Nanobody variants against a bacterial cytidyltransferase

The target is a bacterial cytidyltransferase, or possibly one domain of it. The site is a patch of helices and neighbouring loops, where exposed leucines lie among charged side chains.

Target sequence: MKYSMFIGRWQPWHDGHRWLIDQRLKNGKNVLICVREVDKDNSNPYDPLEVKRNIELQLKELVELEKVKVIIIPDIESVNYGRGVGYDIIEHVPPSEISKISATEIRKKLEGEEYE

The binder is a nanobody (VHH) of 116 residues, with this starting sequence: EVQLVESGGGLVQPGRSLTLSCAASGFTVIDYIMGWYRQAPGKQRELVAAIQGEEIDYADSVKGRFTISRDNAKNSIYLQMNSLRPEDTALYYCAALNYRTLKKYWGQGTQVTVSS

Structure prediction before any mutation:
């Protein structure tokens, strides 16, 4: 089976990310979610394994049917390709409602709830 | 009420063919990811074939021998199983999933036994 690959930090997974993978799922494509292995810091408070588990939980039904797979990859600095890569490179441009969703704002909210 | 009813299982000799049917009620098969899954004794359930829109996927172990199809007028999916082998012996399940809502349904299964 072939998969449509998405690479990100997903810190945390949110509805904007869900919209992104739905652009392939809606057309019957399988989705591979690659979690970049990044060091913990203010922008990346969750371990890669926590990120993977959370995504798998939220997408449990899709994972069970093998429509979605989630893997951890080493962090990356670039994606490189030559002629004849054998796959498509596709940009998905979200509508303004989806563009407003921010992992940074979600993290700030969660930090406030935990301390207050 | 949502139902998935599998039929067509049985005992067959190696090299023979079977056709499985799955009739759906309570939803429209064209709107769902529809699939066949199987579970042999002592093994995990595995994907056999799936159909969504015009996209069809097969497990490597059945590619070229099995064919999934959908009949929208009968609200049903089928699995044509040719050149059956003893390792195809399993309980075969029909499944349906809506990728957006994550509504998921399983049938009760139909037994396929390939033996001399």
């Amino acid at each position: 089976m072939k998969y449509s690959m998405f690479i990100g930090r997903w810190q945390p997974w949110h509805d904007g990310h869900r919209w992104l993978i739905d652009q392939r799922l809606k057309n019957g494509k399988n989705v591979l979610i690659c979690v970049r292995e990044v060091d913990k810091d203010n922008s990346n408070p969750y371990d890669p394994l926590e990120v993977k588990r959370n995504i798998e939980l939220q997408l449990k039904e899709l994972v069970e049917l093998e429509k979605v797979k989630v893997i951890i990859i080493p962090d990356i600095e670039s994606v490189n390709y030559g002629r004849g890569v054998g796959y498509d490179i596709i940009e998905h441009v979200p509508p303004s409602e989806i563009s407003k969703i921010s992992a940074t704002e979600i993290r700030k909210k969660l930090e406030g709830e935990e301390y207050e | 009420e949502v139902q998935l009813v599998e039929s067509g299982g049985g005992l067959v000799q190696p090299g023979r063919s079977l056709t499985l049917s799955c009739a759906a009620s309570g939803f429209t098969v064209i709107d769902y990811i529809m699939g066949w899954y199987r579970q042999a004794p002592g093994k995990q359930r595995e994907l056999v074939a799936a159909i969504q829109g015009e996209e069809i996927d097969y497990a490597d172990s059945v590619k070229g021998r099995f064919t999934i199809s959908r009949d929208n007028a009968k609200n049903s999916i089928y699995l044509q199983m040719n050149s059956l082998r003893p390792e195809d012996t399993a309980l075969y399940y029909c499944a349906a999933l809506n990728y957006r809502t994550l509504k998921k349904y399983w049938g009760q299964g139909t037994q396929v036994t390939v033996s001399s």

Numbering is sequential along each chain and follows no antibody scheme. On the target, the site takes in helical residues from R18 to K26 and from Q58 to L65, along with loop residues M1, K2, G28 to N30, E66 and K67. All structures and outcomes here are computed predictions, untested by experiment. Each mutant is made from the best design so far, called the parent, and compared with it.

1. What does Y99W do in CDR3, where the tyrosine lies against target D22, L25 and K26 and its backbone hydrogen-bonds to target R18? The mutant is about level with the parent by the score, so the parent stays. Tryptophan makes the same contacts, which suggests that either aromatic ring can cover the leucine and the carbon portions of its charged neighbours.

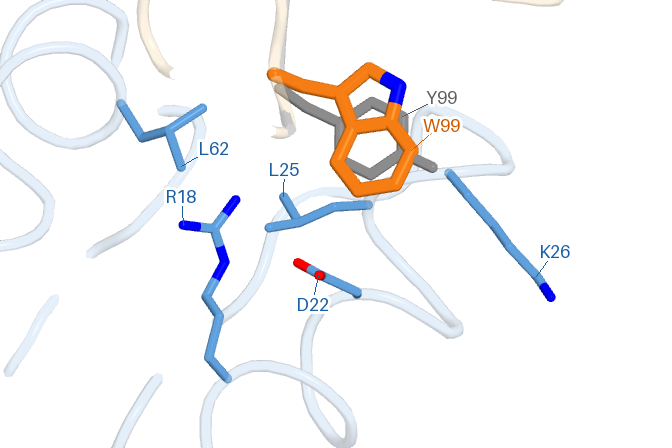
Y99W beside target R18, D22, L25 and K26, with the old side chain gray, the new one orange and target residues blue. Only one of the repeated predictions is pictured each time, with dashes for its possible hydrogen bonds; the description keeps to bonds found in a majority of the models.

2. How does Y99R fare, putting a flexible, positive side chain in place of the ring on target D22, L25 and K26? The modelled interaction gets much weaker, and tyrosine is kept. The mutant cannot be placed reliably on the target, so its contacts are unknown. Arginine could in principle pair with target D22, but it probably covers this surface less well than an aromatic ring.

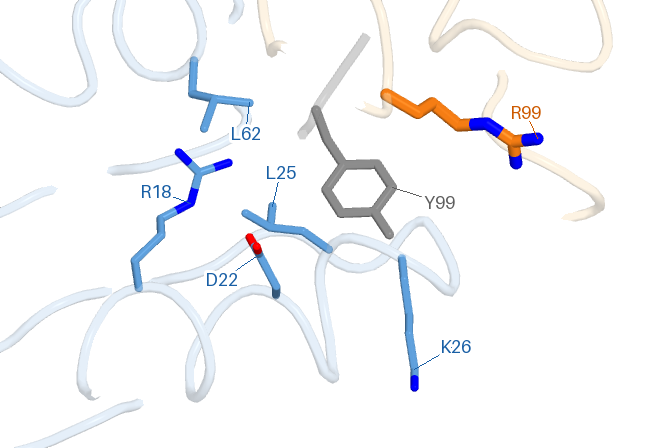
Y99R laid onto the parent's pose, near target R18, D22, L25 and K26.

3. What happens when Q52Y and Y99E come together? In CDR2, Q52 touches target G28 and hydrogen-bonds to the backbone of target L25, while Y99 covers target D22, L25 and K26. The pair is far inferior by the score and is dropped. No dependable binding geometry emerges. A bulky tyrosine may fit poorly at 52, or a charge may be unwelcome at 99, but the effects cannot be separated.

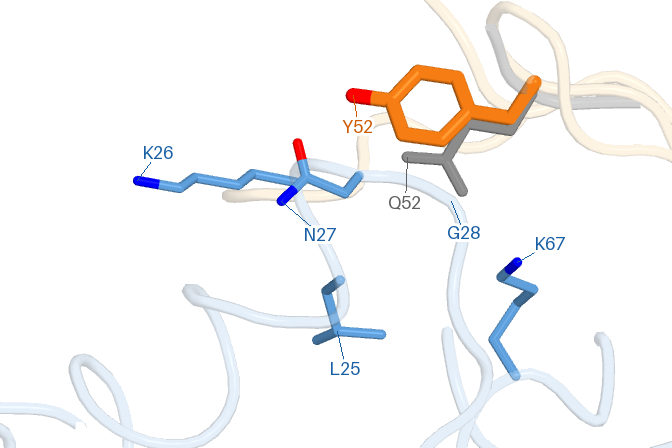
Q52Y superimposed on the parent's pose, with target L25, K26, G28 and K67.

4. What comes of I33D, at a CDR1 isoleucine that rests against target K67? The modelled interaction weakens greatly, and isoleucine stays. The arrangement of the complex becomes uncertain. Although an acid beside a lysine looks attractive, isoleucine probably uses the lysine's hydrocarbon stem, and a charge shielded from water there would be costly.

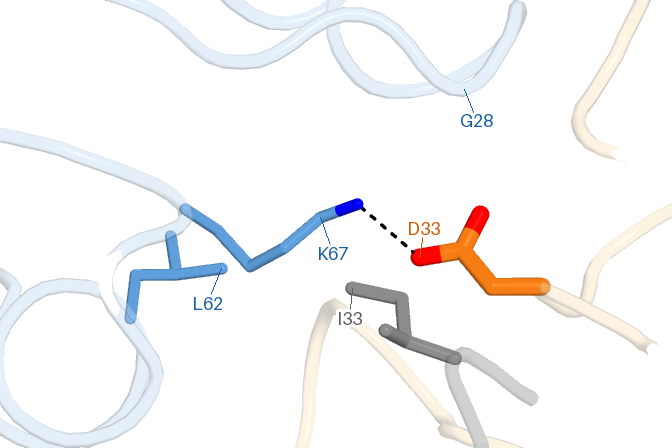
I33D with target G28, L62 and K67.

5. What if Y99T sets a small, branched residue where the ring meets target D22, L25 and K26? This mutant is far inferior by the score and is set aside. It has no trustworthy placement on the target. Threonine is uncharged, so the likely problem is that it is too short to span the surface tyrosine covers.

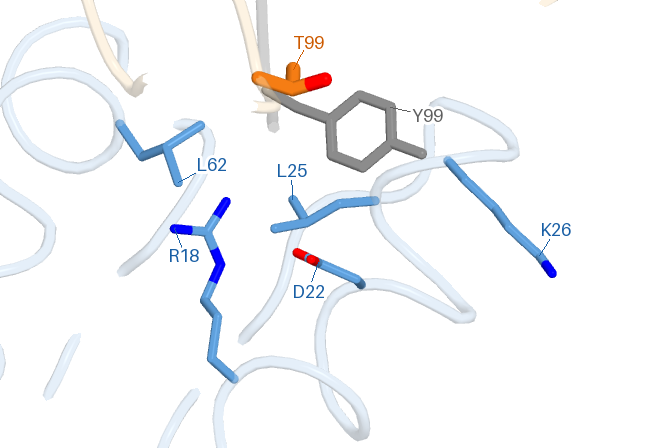
Y99T overlaid on the parent's pose, beside target R18, D22, L25 and K26.

6. How do I33W and E55H act together? I33 contacts target K67, and E55 in CDR2 lies along target G28 and K29, forming a salt bridge with the latter. The modelled interaction gets much weaker, and neither mutation is kept. The new contacts cannot be read with confidence. Crowding by tryptophan and loss of the salt bridge are both plausible, though this mutant isolates neither.

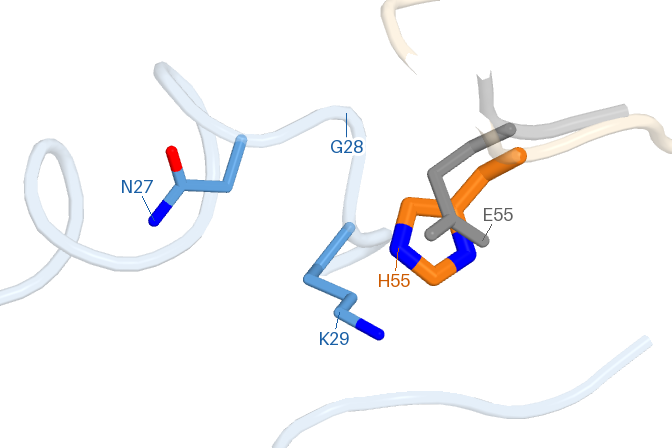
E55H next to target N27, G28 and K29.

7. What is the effect of Y99D, which trades the ring on target D22, L25 and K26 for a short acid? The mutant is far inferior by the score, and the parent stands. The prediction settles on no clear complex. Repulsion from target D22 may contribute, but arginine and threonine also fare badly, so the missing aromatic surface is the simplest shared explanation.

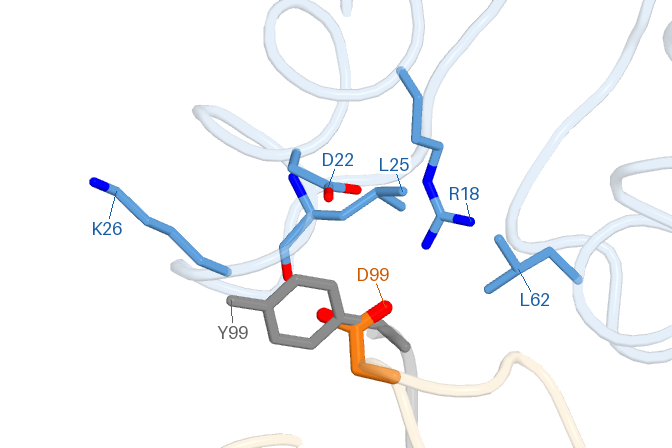
Y99D placed on the parent's pose, with target R18, D22, L25 and K26.

8. What follows from pairing L97I with L102H in CDR3? Both leucines touch target E61 and L62, and L97 also reaches target L65. The modelled interaction weakens sharply, and both leucines remain. No reliable docking is predicted. Altered branching at 97 or a rigid, polar ring at 102 could disturb the fit against the helix, and either or both may be responsible.

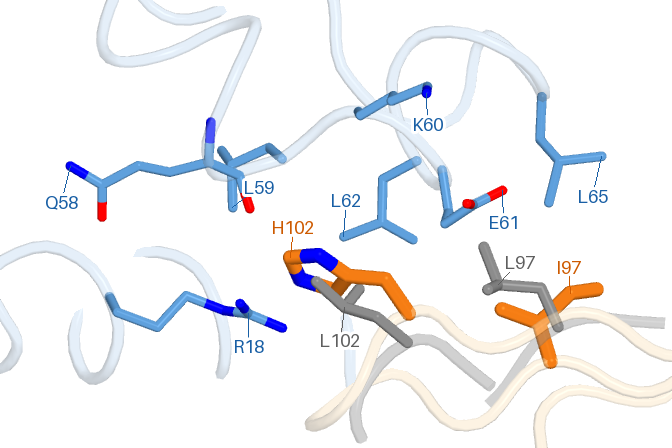
L97I and L102H near target R18, Q58 to L62, and L65.

9. What does L97V do by itself, shortening the side chain that meets target E61, L62 and L65? The mutant is roughly equal to the parent by the score and is not carried forward. Valine touches only target L65. That suggests the contact with this leucine is enough, and that a smaller hydrophobic residue can supply it.

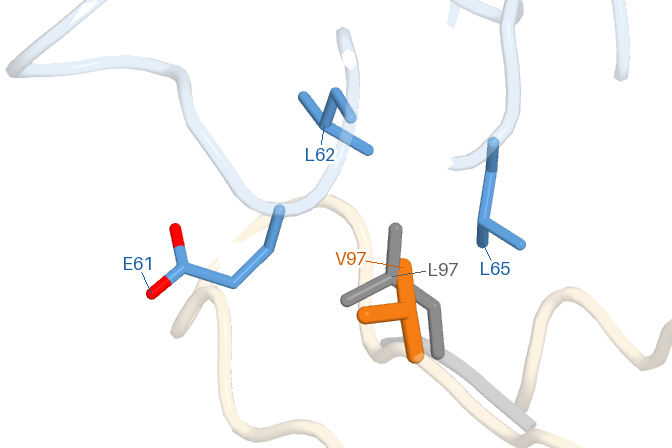
L97V facing target E61, L62 and L65.

10. How does the design respond to E55Q, which neutralises the residue that touches target G28 and forms a salt bridge with target K29? The modelled interaction is about unchanged, and glutamate stays. Glutamine instead lies against target N30 and hydrogen-bonds to it. In the binder's framework, L47 loses contact with target M1, and W106 with target L65. The salt bridge appears dispensable, perhaps because the new hydrogen bond compensates.

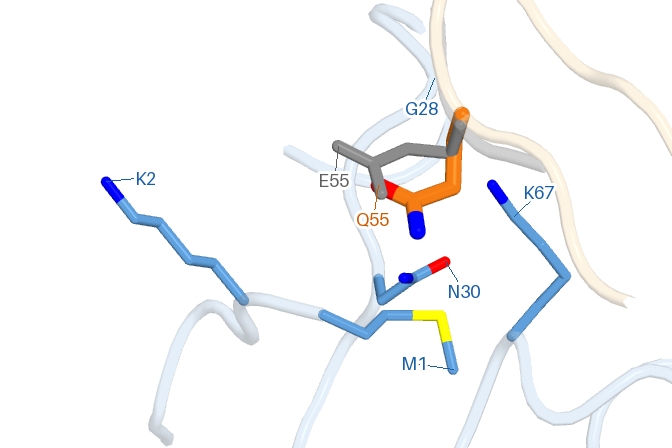
E55Q with the parent laid onto the new pose, near target M1, K2, G28 and N30.

11. What about D57N, at a CDR2 aspartate that touches target M1 and hydrogen-bonds to target N30? The mutant is superior by the score and becomes the parent. Asparagine still touches M1 but now bonds to the backbone of target L65. Its amide can donate a hydrogen bond to a backbone carbonyl, which a charged aspartate cannot, and this may explain the gain. Elsewhere, binder I33 and L47 gain contact with target L65, and the backbone of binder R100 bonds to target R18. Binder L47, L97 and W106 lose contact with target M1, L62 and L65, respectively.

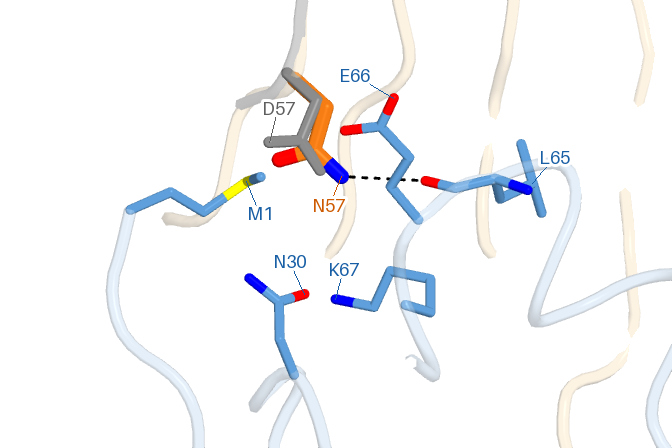
D57N with the previous binder laid onto the new pose, beside target M1, N30, L65 and E66.

12. What results from combining Y99W with L102Q? Y99 covers target D22, L25 and K26, while L102 leans on target E61 and L62. The modelled interaction gets stronger, and both mutations join D57N in the parent. Tryptophan keeps the tyrosine's contacts. Glutamine fits against target L59, E61 and L62 and hydrogen-bonds to the backbone of target Q58, K60, E61 and L62, while binder K104 gains a salt bridge with target E61. Glutamine's backbone bonds are a plausible cause, since Y99W alone makes little difference in the starting design, but L102Q is not tested separately.

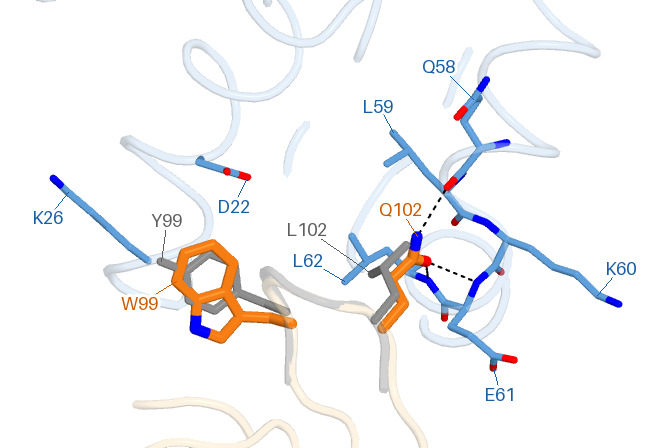
L102Q and Y99W with target D22, K26 and Q58 to L62.

13. How do L97D and K104T fare as a pair in CDR3? L97 now touches target E61 and L65, and K104 forms salt bridges with target E61 and E64. The mutant is far inferior by the score and is discarded. Its position on the target is unresolved. Adding an acid and removing a lysine probably both sit badly with this acidic helix, although the share of each is unknown.

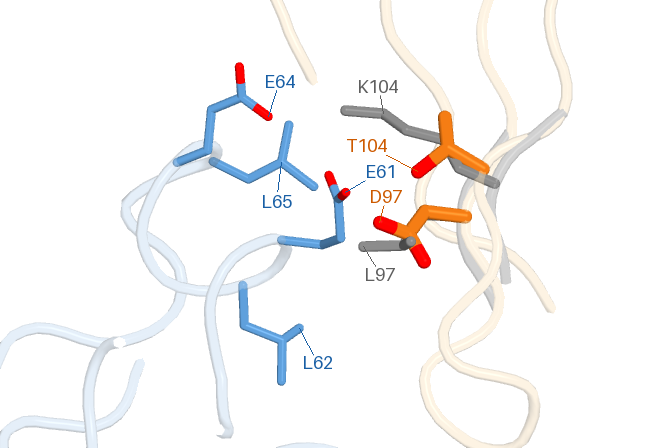
L97D and K104T laid onto the parent's pose, by target E61, L62, E64 and L65.

14. What does I33Q do, now that the isoleucine contacts both target L65 and K67? The modelled interaction gets far weaker, and isoleucine is retained. No convincing complex is predicted. Taken with I33D, this suggests that position 33 needs a nonpolar surface and tolerates even an uncharged polar group poorly.

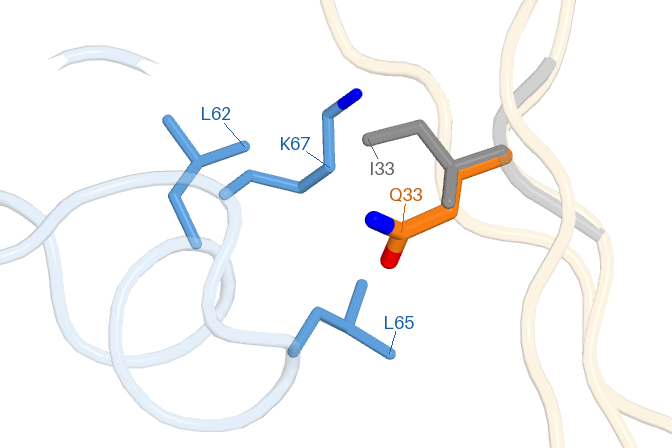
I33Q superimposed on the parent's pose, with target L62, L65 and K67.

15. How does L97V behave in the present parent, where the leucine touches target E61 and L65? It is superior by the score and is carried forward. Valine again contacts only target L65, while binder Y37 in the framework gains contact with that leucine and binder N57 adds a hydrogen bond to the backbone of target E66. The smaller side chain may let these residues settle closer. Since the same mutation is neutral in the starting design, its benefit seems to depend on the mutations acquired since.

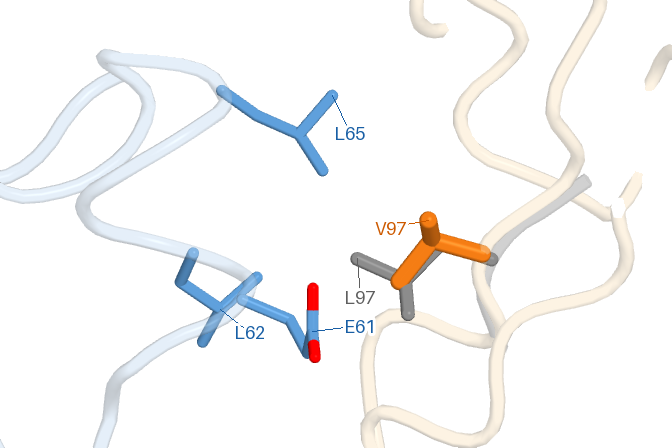
L97V alongside target E61, L62 and L65.

16. What changes with Q102E, which turns the amide bonded to the backbone of target Q58, K60, E61 and L62 into an acid of similar shape? The modelled interaction gets weaker, and glutamine stays. Glutamate still touches target L59, E61 and L62 and gains a salt bridge with target R18, but keeps backbone bonds only to E61 and L62. It lacks glutamine's hydrogen-bond donor, and the new charge pair apparently does not make up for that.

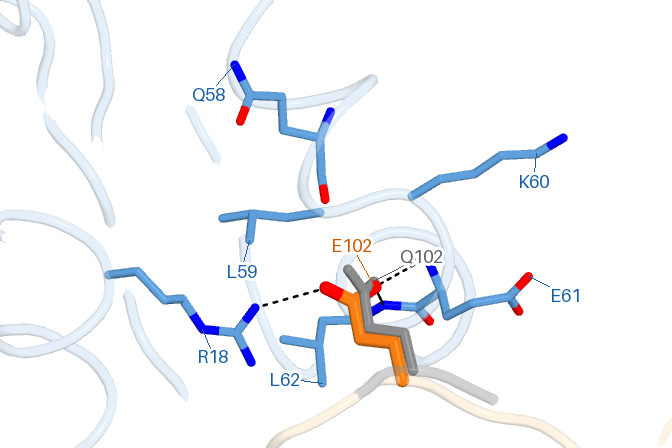
Q102E among target R18 and Q58 to L62.

17. What do I56P and Y58V do in CDR2, where I56 only grazes target M1 and Y58 only grazes target E66? The mutant is about even with the parent by the score, and the parent is kept. Proline and valine remain just as marginal to the interface, which probably explains why such different side chains have so little net effect.

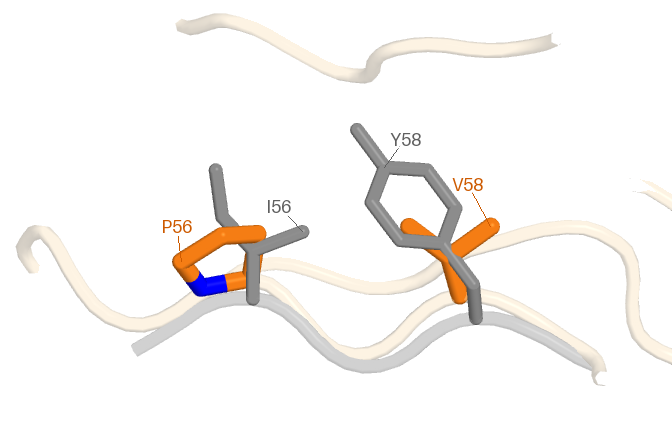
I56P and Y58V, with no target residue near enough to be drawn.

The best design overall is mutant 15, which carries D57N, L97V, Y99W and L102Q. It is far superior to the start by the score, and its interface is predicted with moderate confidence.

Final sequence: EVQLVESGGGLVQPGRSLTLSCAASGFTVIDYIMGWYRQAPGKQRELVAAIQGEEINYADSVKGRFTISRDNAKNSIYLQMNSLRPEDTALYYCAAVNWRTQKKYWGQGTQVTVSS

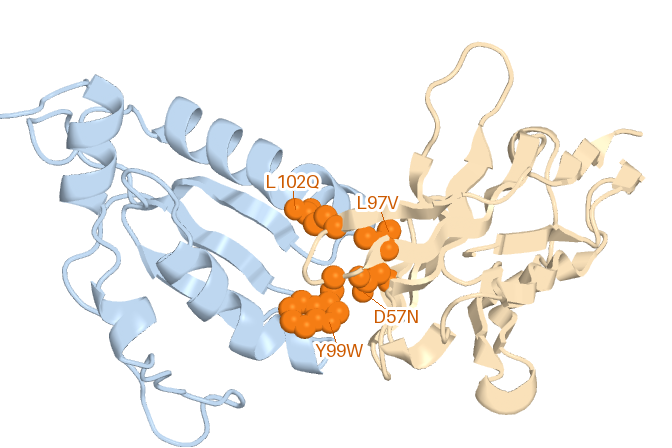
The whole final complex, with the target pale blue, the binder pale orange and the side chains that differ from the start as orange spheres.

What does this target want from a binder? The predictions favor a hydrophobic cluster around target L65, formed by binder I33, Y37, L47 and a compact residue such as valine at 97. They also favor an aromatic ring, tyrosine or tryptophan, at binder position 99 over target D22, L25 and K26. Beside these patches they prefer neutral amides that bond to the target's backbone: asparagine at binder position 57 and glutamine at 102, with the unchanged Q52 playing a similar part. Binder K104 supplies a positive charge for target E61 and E64, while binder positions 55, 56 and 58 appear more tolerant.

In the binder, the predictions argue against polar residues at 33, non-aromatic residues at 99, acids in place of the amides at 57 and 102, and an acid at 97 combined with loss of the lysine at 104. On this surface, a nearby opposite charge is by itself a poor reason to give up a nonpolar contact or a backbone hydrogen bond.